Target, a RidA family protein: MERNTSNCKIVRGAAHGNLPFSRYVAVGNTVYISGIVGRDPISHELERNSLGKQTRVALSVIESILGEAGASLGDVMKATIFVTDMSRYGEVNIAYRDVFGANLPARTCVEVKSLPDPEAQVEIDVIACRREG

Starting nanobody, numbered sequentially along its chain: QVQLQESGGGSVQAGGSLKLSCAASGRVKRMYGVGWFRQAPGQDREFVATIFSLRFPFYADSVKGRFTISRDNAKNTGYLQMNSLKPEDTAVYYCAAIISEFSPKGSLGDYWGQGTQVTVSS

A model of the two together, with the target as the first chain:
Amino acid sequence: MERNTSNCKIVRGAAHGNLPFSRYVAVGNTVYISGIVGRDPISHELERNSLGKQTRVALSVIESILGEAGASLGDVMKATIFVTDMSRYGEVNIAYRDVFGANLPARTCVEVKSLPDPEAQVEIDVIACRREG
Amino acid sequence: QVQLQESGGGSVQAGGSLKLSCAASGRVKRMYGVGWFRQAPGQDREFVATIFSLRFPFYADSVKGRFTISRDNAKNTGYLQMNSLKPEDTAVYYCAAIISEFSPKGSLGDYWGQGTQVTVSS
């Protein structure tokens, strides 16, 4: 019964600091990335005056985590975007399109009252399907 | 294993320039981002500049317009061009980077250099 063991293998990325969740979980070829805000992971700086920069930084961090899991932005099938101010949706779309280019994932974008990071105005998670070499 | 090595520190007069380098060595698969922090005696380490992924640098307000961060992915090296240096820029400068390694498991890690002294005299 070979079909189940390789497709059911679970790989977990390291936890994000002392928070109680993995950076990613991979099951078979599917990779689930935790929600990421637009905070630079080295400096911990966040650009409060540009939702576009927050979006670009979040997607750059997602790209690095995808790389750890053996995937790329081109492998992303679904993106879920949480914003705190939908009136600024256009800034998100400009940044998002610039990052994904022609390979646009399925997407959900919703407005939420707040995010766990009080300075964050956007949080993004993705699901990717990696190619096995 | 991956290690970071700073170079390019030293002493200059106010108004001068220095360029710091931060080279990653070992089994580096990809450098995703690099940053610079500094610590003056008796003070907390402070953020100077970072550039994560492709093109979005952040700068501390105290260095905007004077310092430029860059990197060369082919050499796995980050740079900090420091112009118009002031005595208050005197500190030990540390580089930090997020790097994935070549290894059977391949992992993303946070790495720090040992620091390089920058001294700016009036």

All structures and effects described here are computed predictions, and none has been measured in a lab.

## Variant 1: position 53

After mutating Ser53 to Thr in the binder's CDR2, the predicted affinity for the target is higher. Serine only grazes the target's helical Ser60 and Glu63, whereas threonine rests against Glu63 and Ser64, probably helped by its extra methyl group. The binder also shifts: its Arg30 trades a salt bridge with target Glu63 for a hydrogen bond to the Ser64 backbone. This variant becomes the running best.

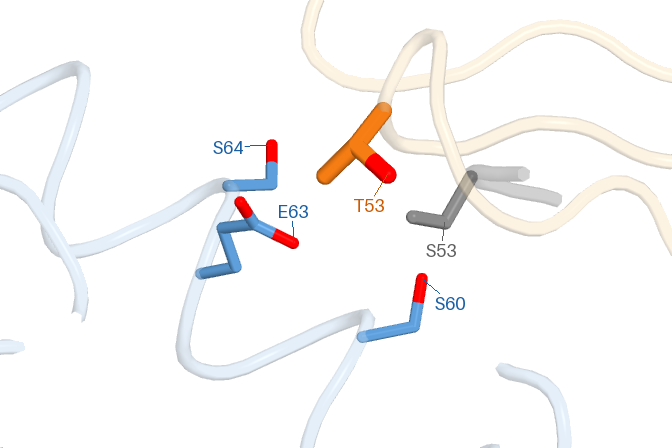
Ser53 to Thr beside target Ser60, Glu63 and Ser64, with the old side chain gray, the new one orange and target residues blue. The close-ups each come from a single predicted structure, whose polar contacts are dashed; the text goes by what most predictions agree on, which may be fewer bonds.

## Variant 2: positions 30 and 98

With Arg30 to Ser and Ile98 to Arg, predicted binding suffers badly. In the running best, CDR1's Arg30 reaches target Ser64, Gly67 and Glu68, while CDR3's Ile98 lies against the target's Pro41 and Ile42. The variant cannot be placed reliably. Serine may be too short, or arginine's charge may be unwelcome on that nonpolar loop.

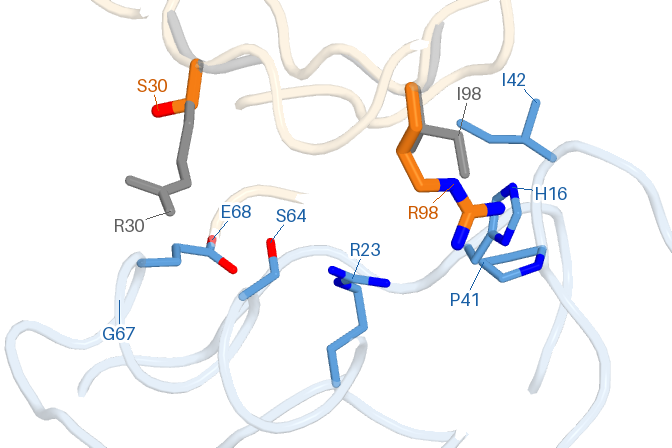
Ile98 to Arg and Arg30 to Ser, overlaid on the earlier pose near target Pro41, Ile42, Ser64 and Glu68.

## Variant 3: positions 50, 53, 56 and 106

Computed for Thr50 to Lys, Thr53 to Asn, Phe56 to Met and Gly106 to Ile: much weaker binding, with no dependable pose. The binder's Thr50 hydrogen-bonds to target Asp40 and sits against Ile42, where a long lysine may not fit. Its Thr53 and Phe56 also have contacts at stake, while Gly106 hardly meets the target. No single mutation can be blamed.

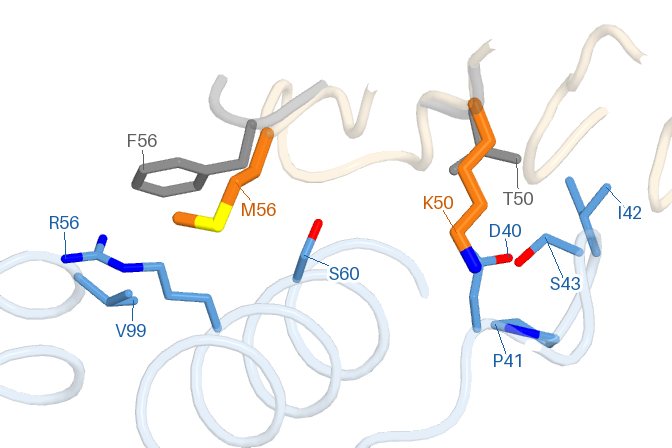
Thr50 to Lys and Phe56 to Met, overlaid on the earlier pose near target Asp40, Ile42, Arg56 and Val99.

## Variant 4: position 58

There is reason to expect that Phe58 to Leu makes binding much weaker. This CDR2 ring covers the target's helical Arg56, Val57 and Ser60. Leucine keeps Val57 and reaches Asp40, but loses Arg56 and Ser60. Since both side chains are hydrophobic, the ring's broad, flat face seems to be what counts.

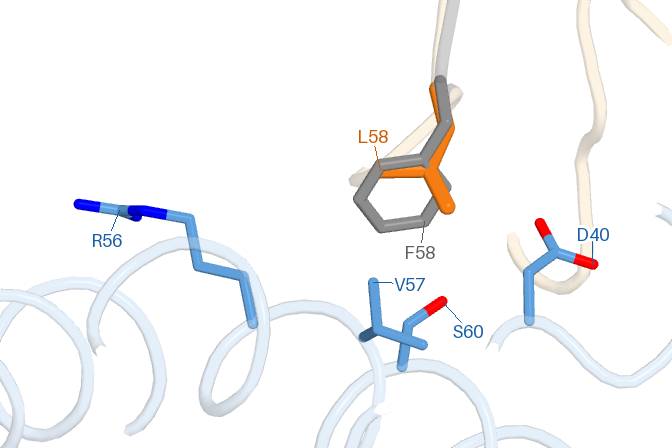
Phe58 to Leu among target Asp40, Arg56, Val57 and Ser60.

## Variant 5: position 101

After Glu101 to Gly in CDR3, the predicted affinity is far lower. Neither residue makes a lasting contact with the target, so direct contacts do not explain the drop. Contacts in CDR2 rearrange, with the binder's Thr53 leaving target Ser64, which suggests an indirect effect.

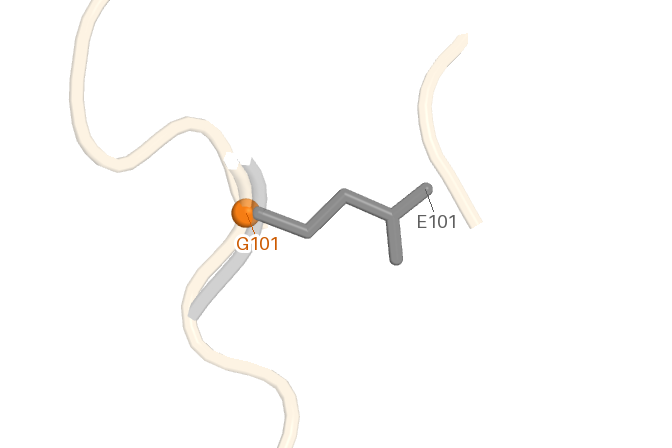
Glu101 to Gly, with the old binder overlaid on the new pose and no target residue near enough to draw.

## Variant 6: positions 32 and 35

With Tyr32 to Ser and Gly35 to Trp in CDR1, modelled binding suffers severely, and the pose becomes uncertain. The binder's Tyr32 lies against target Arg23 and Glu68 and hydrogen-bonds to the latter, a reach serine lacks. Gly35 just brushes target Ile42 and may leave no room for tryptophan. Either mutation could be responsible.

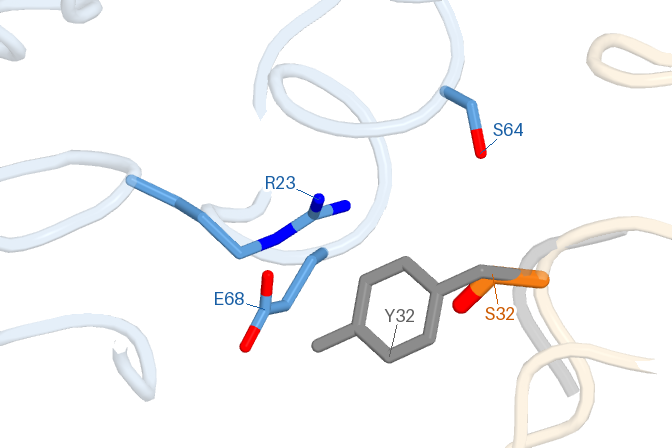
Tyr32 to Ser, overlaid on the earlier pose near target Arg23, Ser64 and Glu68.

## Variant 7: positions 52, 56, 58 and 107

Computed for Phe52 to Asn, Phe56 to Ala, Phe58 to Val and Ser107 to Ala: far weaker binding, without a trustworthy pose. The binder's Phe52 covers the target loop from Asp40 to Ile42 as well as Val61, and its Phe56 and Phe58 lie on the neighboring helices. Removing these rings together plausibly strips away too much nonpolar surface. The binder's Ser107 has little contact to lose.

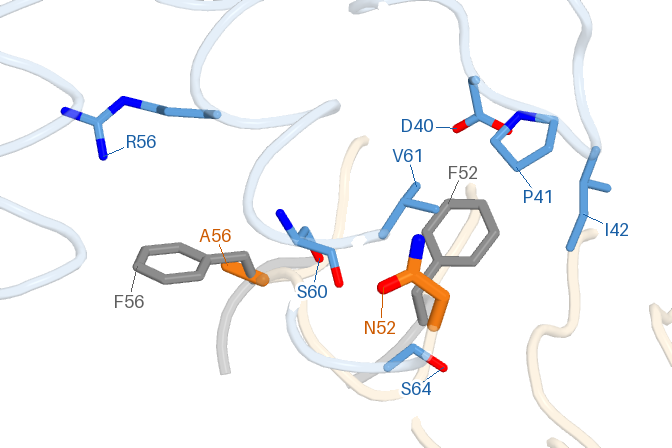
Phe52 to Asn and Phe56 to Ala, overlaid on the earlier pose near target Asp40, Pro41, Ile42, Arg56 and Val61.

## Variant 8: position 32

Tyr32 to Arg is expected to make binding much weaker. No reliable pose emerges. Arginine could in principle pair with target Glu68, but it would also bring positive charge toward target Arg23. A neutral ring probably suits this mixed surface better, consistent with the serine result.

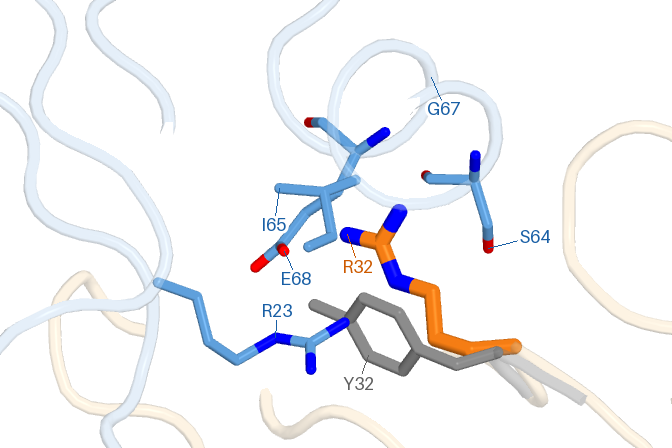
Tyr32 to Arg, overlaid on the earlier pose near target Arg23, Ser64 and Glu68.

## Variant 9: positions 50 and 98

After Thr50 to Ser and Ile98 to Met, the predicted affinity is much lower. Although both mutations look conservative, the binder has no convincing placement. Both original residues are branched near the backbone and touch target Ile42, so that loop may need their compact, stiff shapes. Their separate effects are unknown.

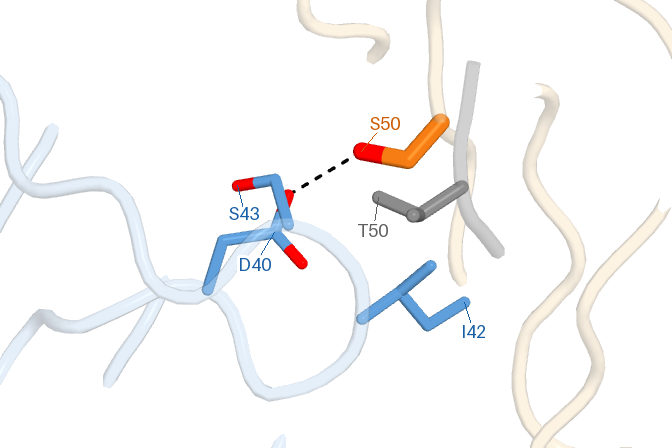
Thr50 to Ser near target Asp40, Ile42 and Ser43.

## Variant 10: positions 100 and 101

With Ser100 to Leu and Glu101 to Gly in CDR3, predicted binding improves. Serine has no steady partner, but leucine settles against the target's helical Gly67 and Glu68, where glycine's lack of a side chain leaves room. The binder's Gly101 still makes no lasting contact. The pose shifts, bringing binder Leu54 onto target Ser60 while Arg30 and Tyr32 lose hydrogen bonds to target Ser64.

Because Glu101 to Gly alone fares poorly, leucine is the likely source of the gain, though it may depend on its new neighbor. Both mutations enter the running best.

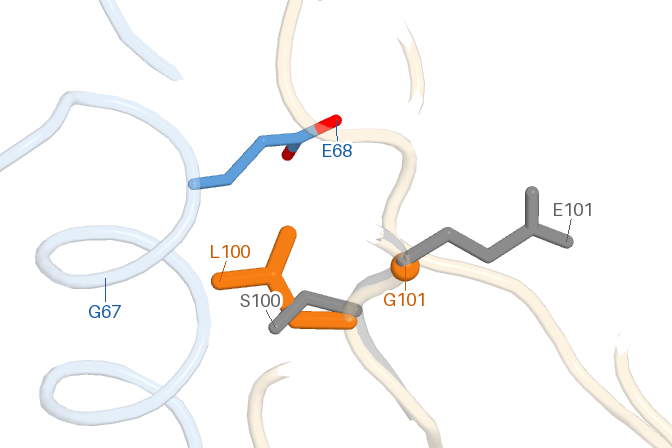
Ser100 to Leu and Glu101 to Gly near target Gly67 and Glu68, with the old binder overlaid on the new pose.

## Variant 11: positions 52 and 98

Computed for Phe52 to His and Ile98 to Tyr: weaker binding. Histidine keeps phenylalanine's contacts with target Pro41 and Ser60 and hydrogen-bonds to Asp40. Tyrosine keeps target Pro41 and Ile42 and adds Ser64. These additions do not account for the decline, though burying polar groups beside a nonpolar loop may cost more than it returns.

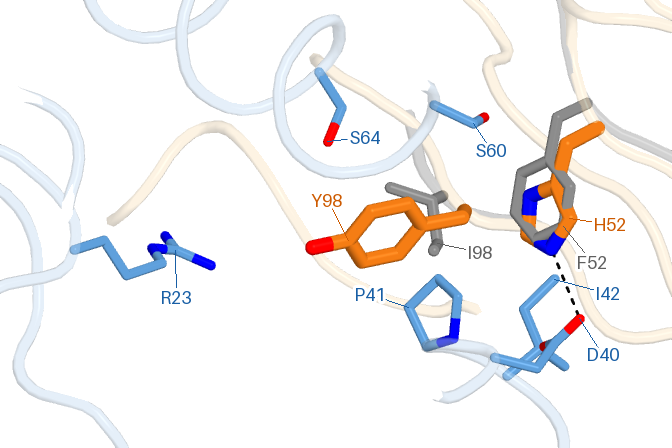
Phe52 to His and Ile98 to Tyr around target Asp40, Pro41, Ile42, Ser60 and Ser64.

## Variant 12: positions 31, 56, 57 and 99

There is reason to expect that Met31 to Ile, Phe56 to Val, Pro57 to Thr and Ile99 to Val together make binding much stronger. In CDR2, Val56 keeps the contact with target Arg56 and exchanges target Val99 for Val57. The binder's Thr57 forms a backbone hydrogen bond to target Lys53, where proline, which has no backbone NH, made no steady contact. Nearby, binder Leu54 gains a backbone hydrogen bond to target Arg56 and touches Leu59.

Binder positions 31 and 99 have no stable target contact before or after. A closer fit of CDR2 along the helix is thus a plausible explanation, but no mutation is isolated. All four join the running best.

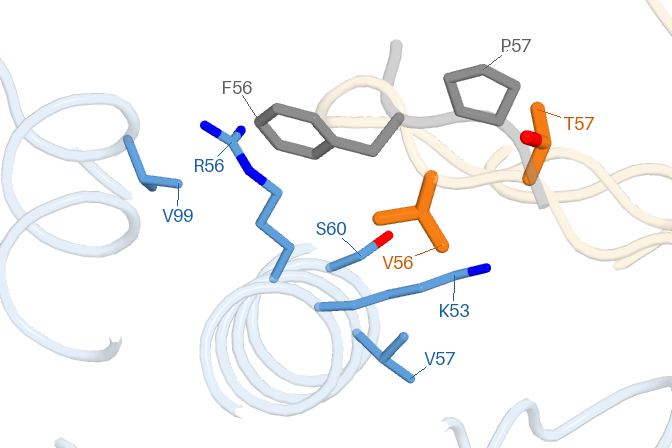
Phe56 to Val and Pro57 to Thr beside target Lys53, Arg56, Val57 and Val99.

## Variant 13: position 100

After Leu100 to Pro, the modelled affinity is lower. Proline still touches target Gly67 and Glu68, but the binder's Leu108 loses its contact with target Ser64 and its backbone hydrogen bond to Glu68. Proline's rigid backbone may reshape CDR3, and a new bond from binder Gly101 to target Glu68 apparently does not compensate.

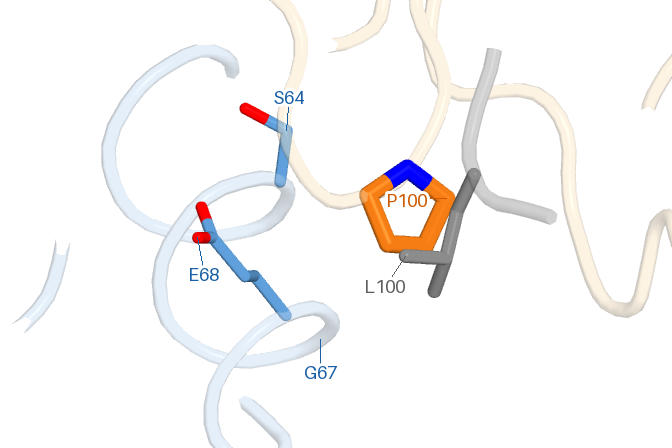
Leu100 to Pro near target Ser64, Gly67 and Glu68.

## Variant 14: position 107

With Ser107 to Tyr, predicted binding is essentially unaffected. Both side chains only skim target Glu68, so this CDR3 position appears to have room for a ring but little to offer it. The running best keeps serine.

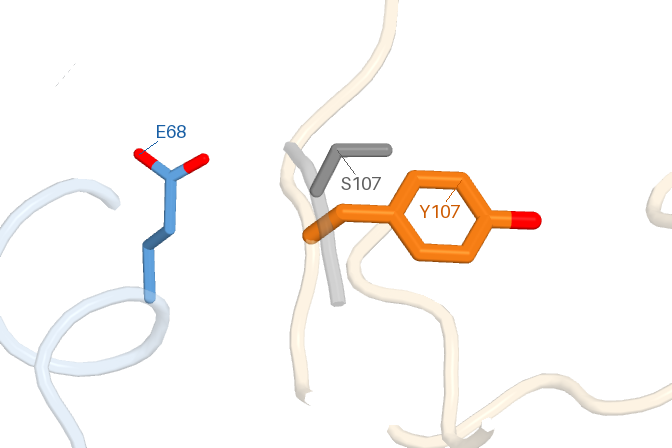
Ser107 to Tyr near target Glu68.

## Variant 15: positions 52, 54, 58 and 108

Computed for Phe52 to Val, Leu54 to Glu, Phe58 to Trp and Leu108 to Met: much weaker binding, and no credible pose. The binder's Leu54 nestles among target Leu59, Ser60, Leu73 and Val99, a largely hydrophobic site likely to resist glutamate. The other mutations shrink Phe52, enlarge Phe58 and replace Leu108, all of which touch the target, so the cause may be shared.

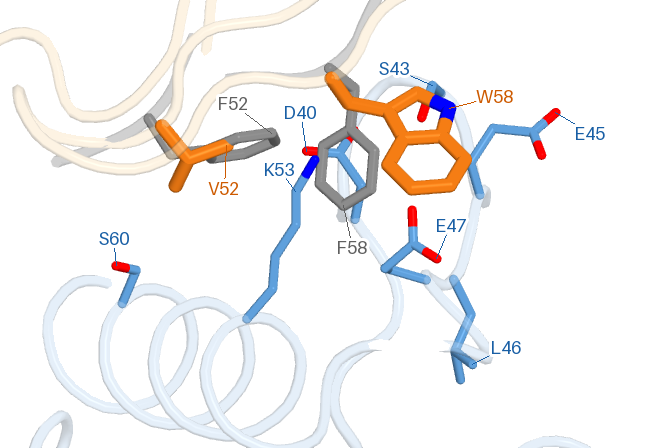
Phe58 to Trp and Phe52 to Val, overlaid on the earlier pose near target Asp40, Glu45, Leu46, Lys53 and Ser60.

## What the target favors

The best design overall is variant 12, with a confidently modelled interface and far stronger predicted binding than the start. It carries Met31 to Ile, Ser53 to Thr, Phe56 to Val, Pro57 to Thr, Ile99 to Val, Ser100 to Leu and Glu101 to Gly.

Final sequence: QVQLQESGGGSVQAGGSLKLSCAASGRVKRIYGVGWFRQAPGQDREFVATIFTLRVTFYADSVKGRFTISRDNAKNTGYLQMNSLKPEDTAVYYCAAIVLGFSPKGSLGDYWGQGTQVTVSS

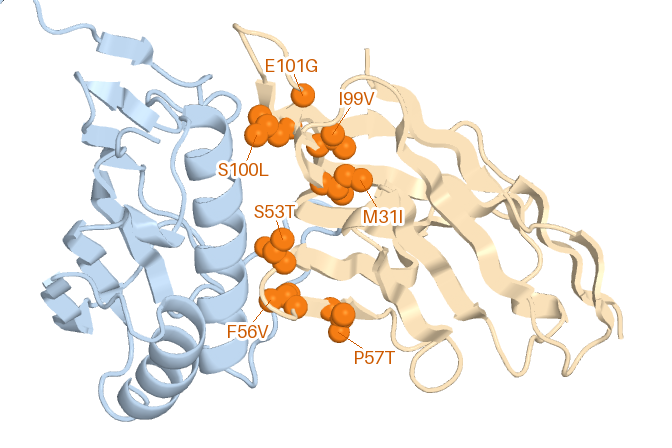
The final complex, with the target pale blue, the binder pale orange and side chains that differ from the start as orange spheres.

On the target loop around Asp40, Pro41 and Ile42, the predictions favor the binder's Thr50 as a compact hydrogen-bonding residue, with nonpolar Phe52 and Ile98 alongside, although these positions were only mutated in combinations. The framework's Phe37 and Phe47 add contacts along this loop.

Along the target helix from Lys53 to Glu68, they favor an aromatic ring at binder position 58, a threonine at 53 that hydrogen-bonds to target Ser60 and Glu63, and a hydrophobic Leu54. Val56 and Thr57 suit the same helix as part of a group. Toward its end, the binder's Tyr32, Leu100 and Leu108 provide cover, while its Arg30 and Arg55 form salt bridges with target Glu63 and Asp98, respectively.

The predictions argue against binder Leu58, Arg32 and Pro100, and against Gly101 without Leu100. More tentatively, they discourage charged or polar side chains on the target's nonpolar patches, and stripping the rings from CDR2 all at once.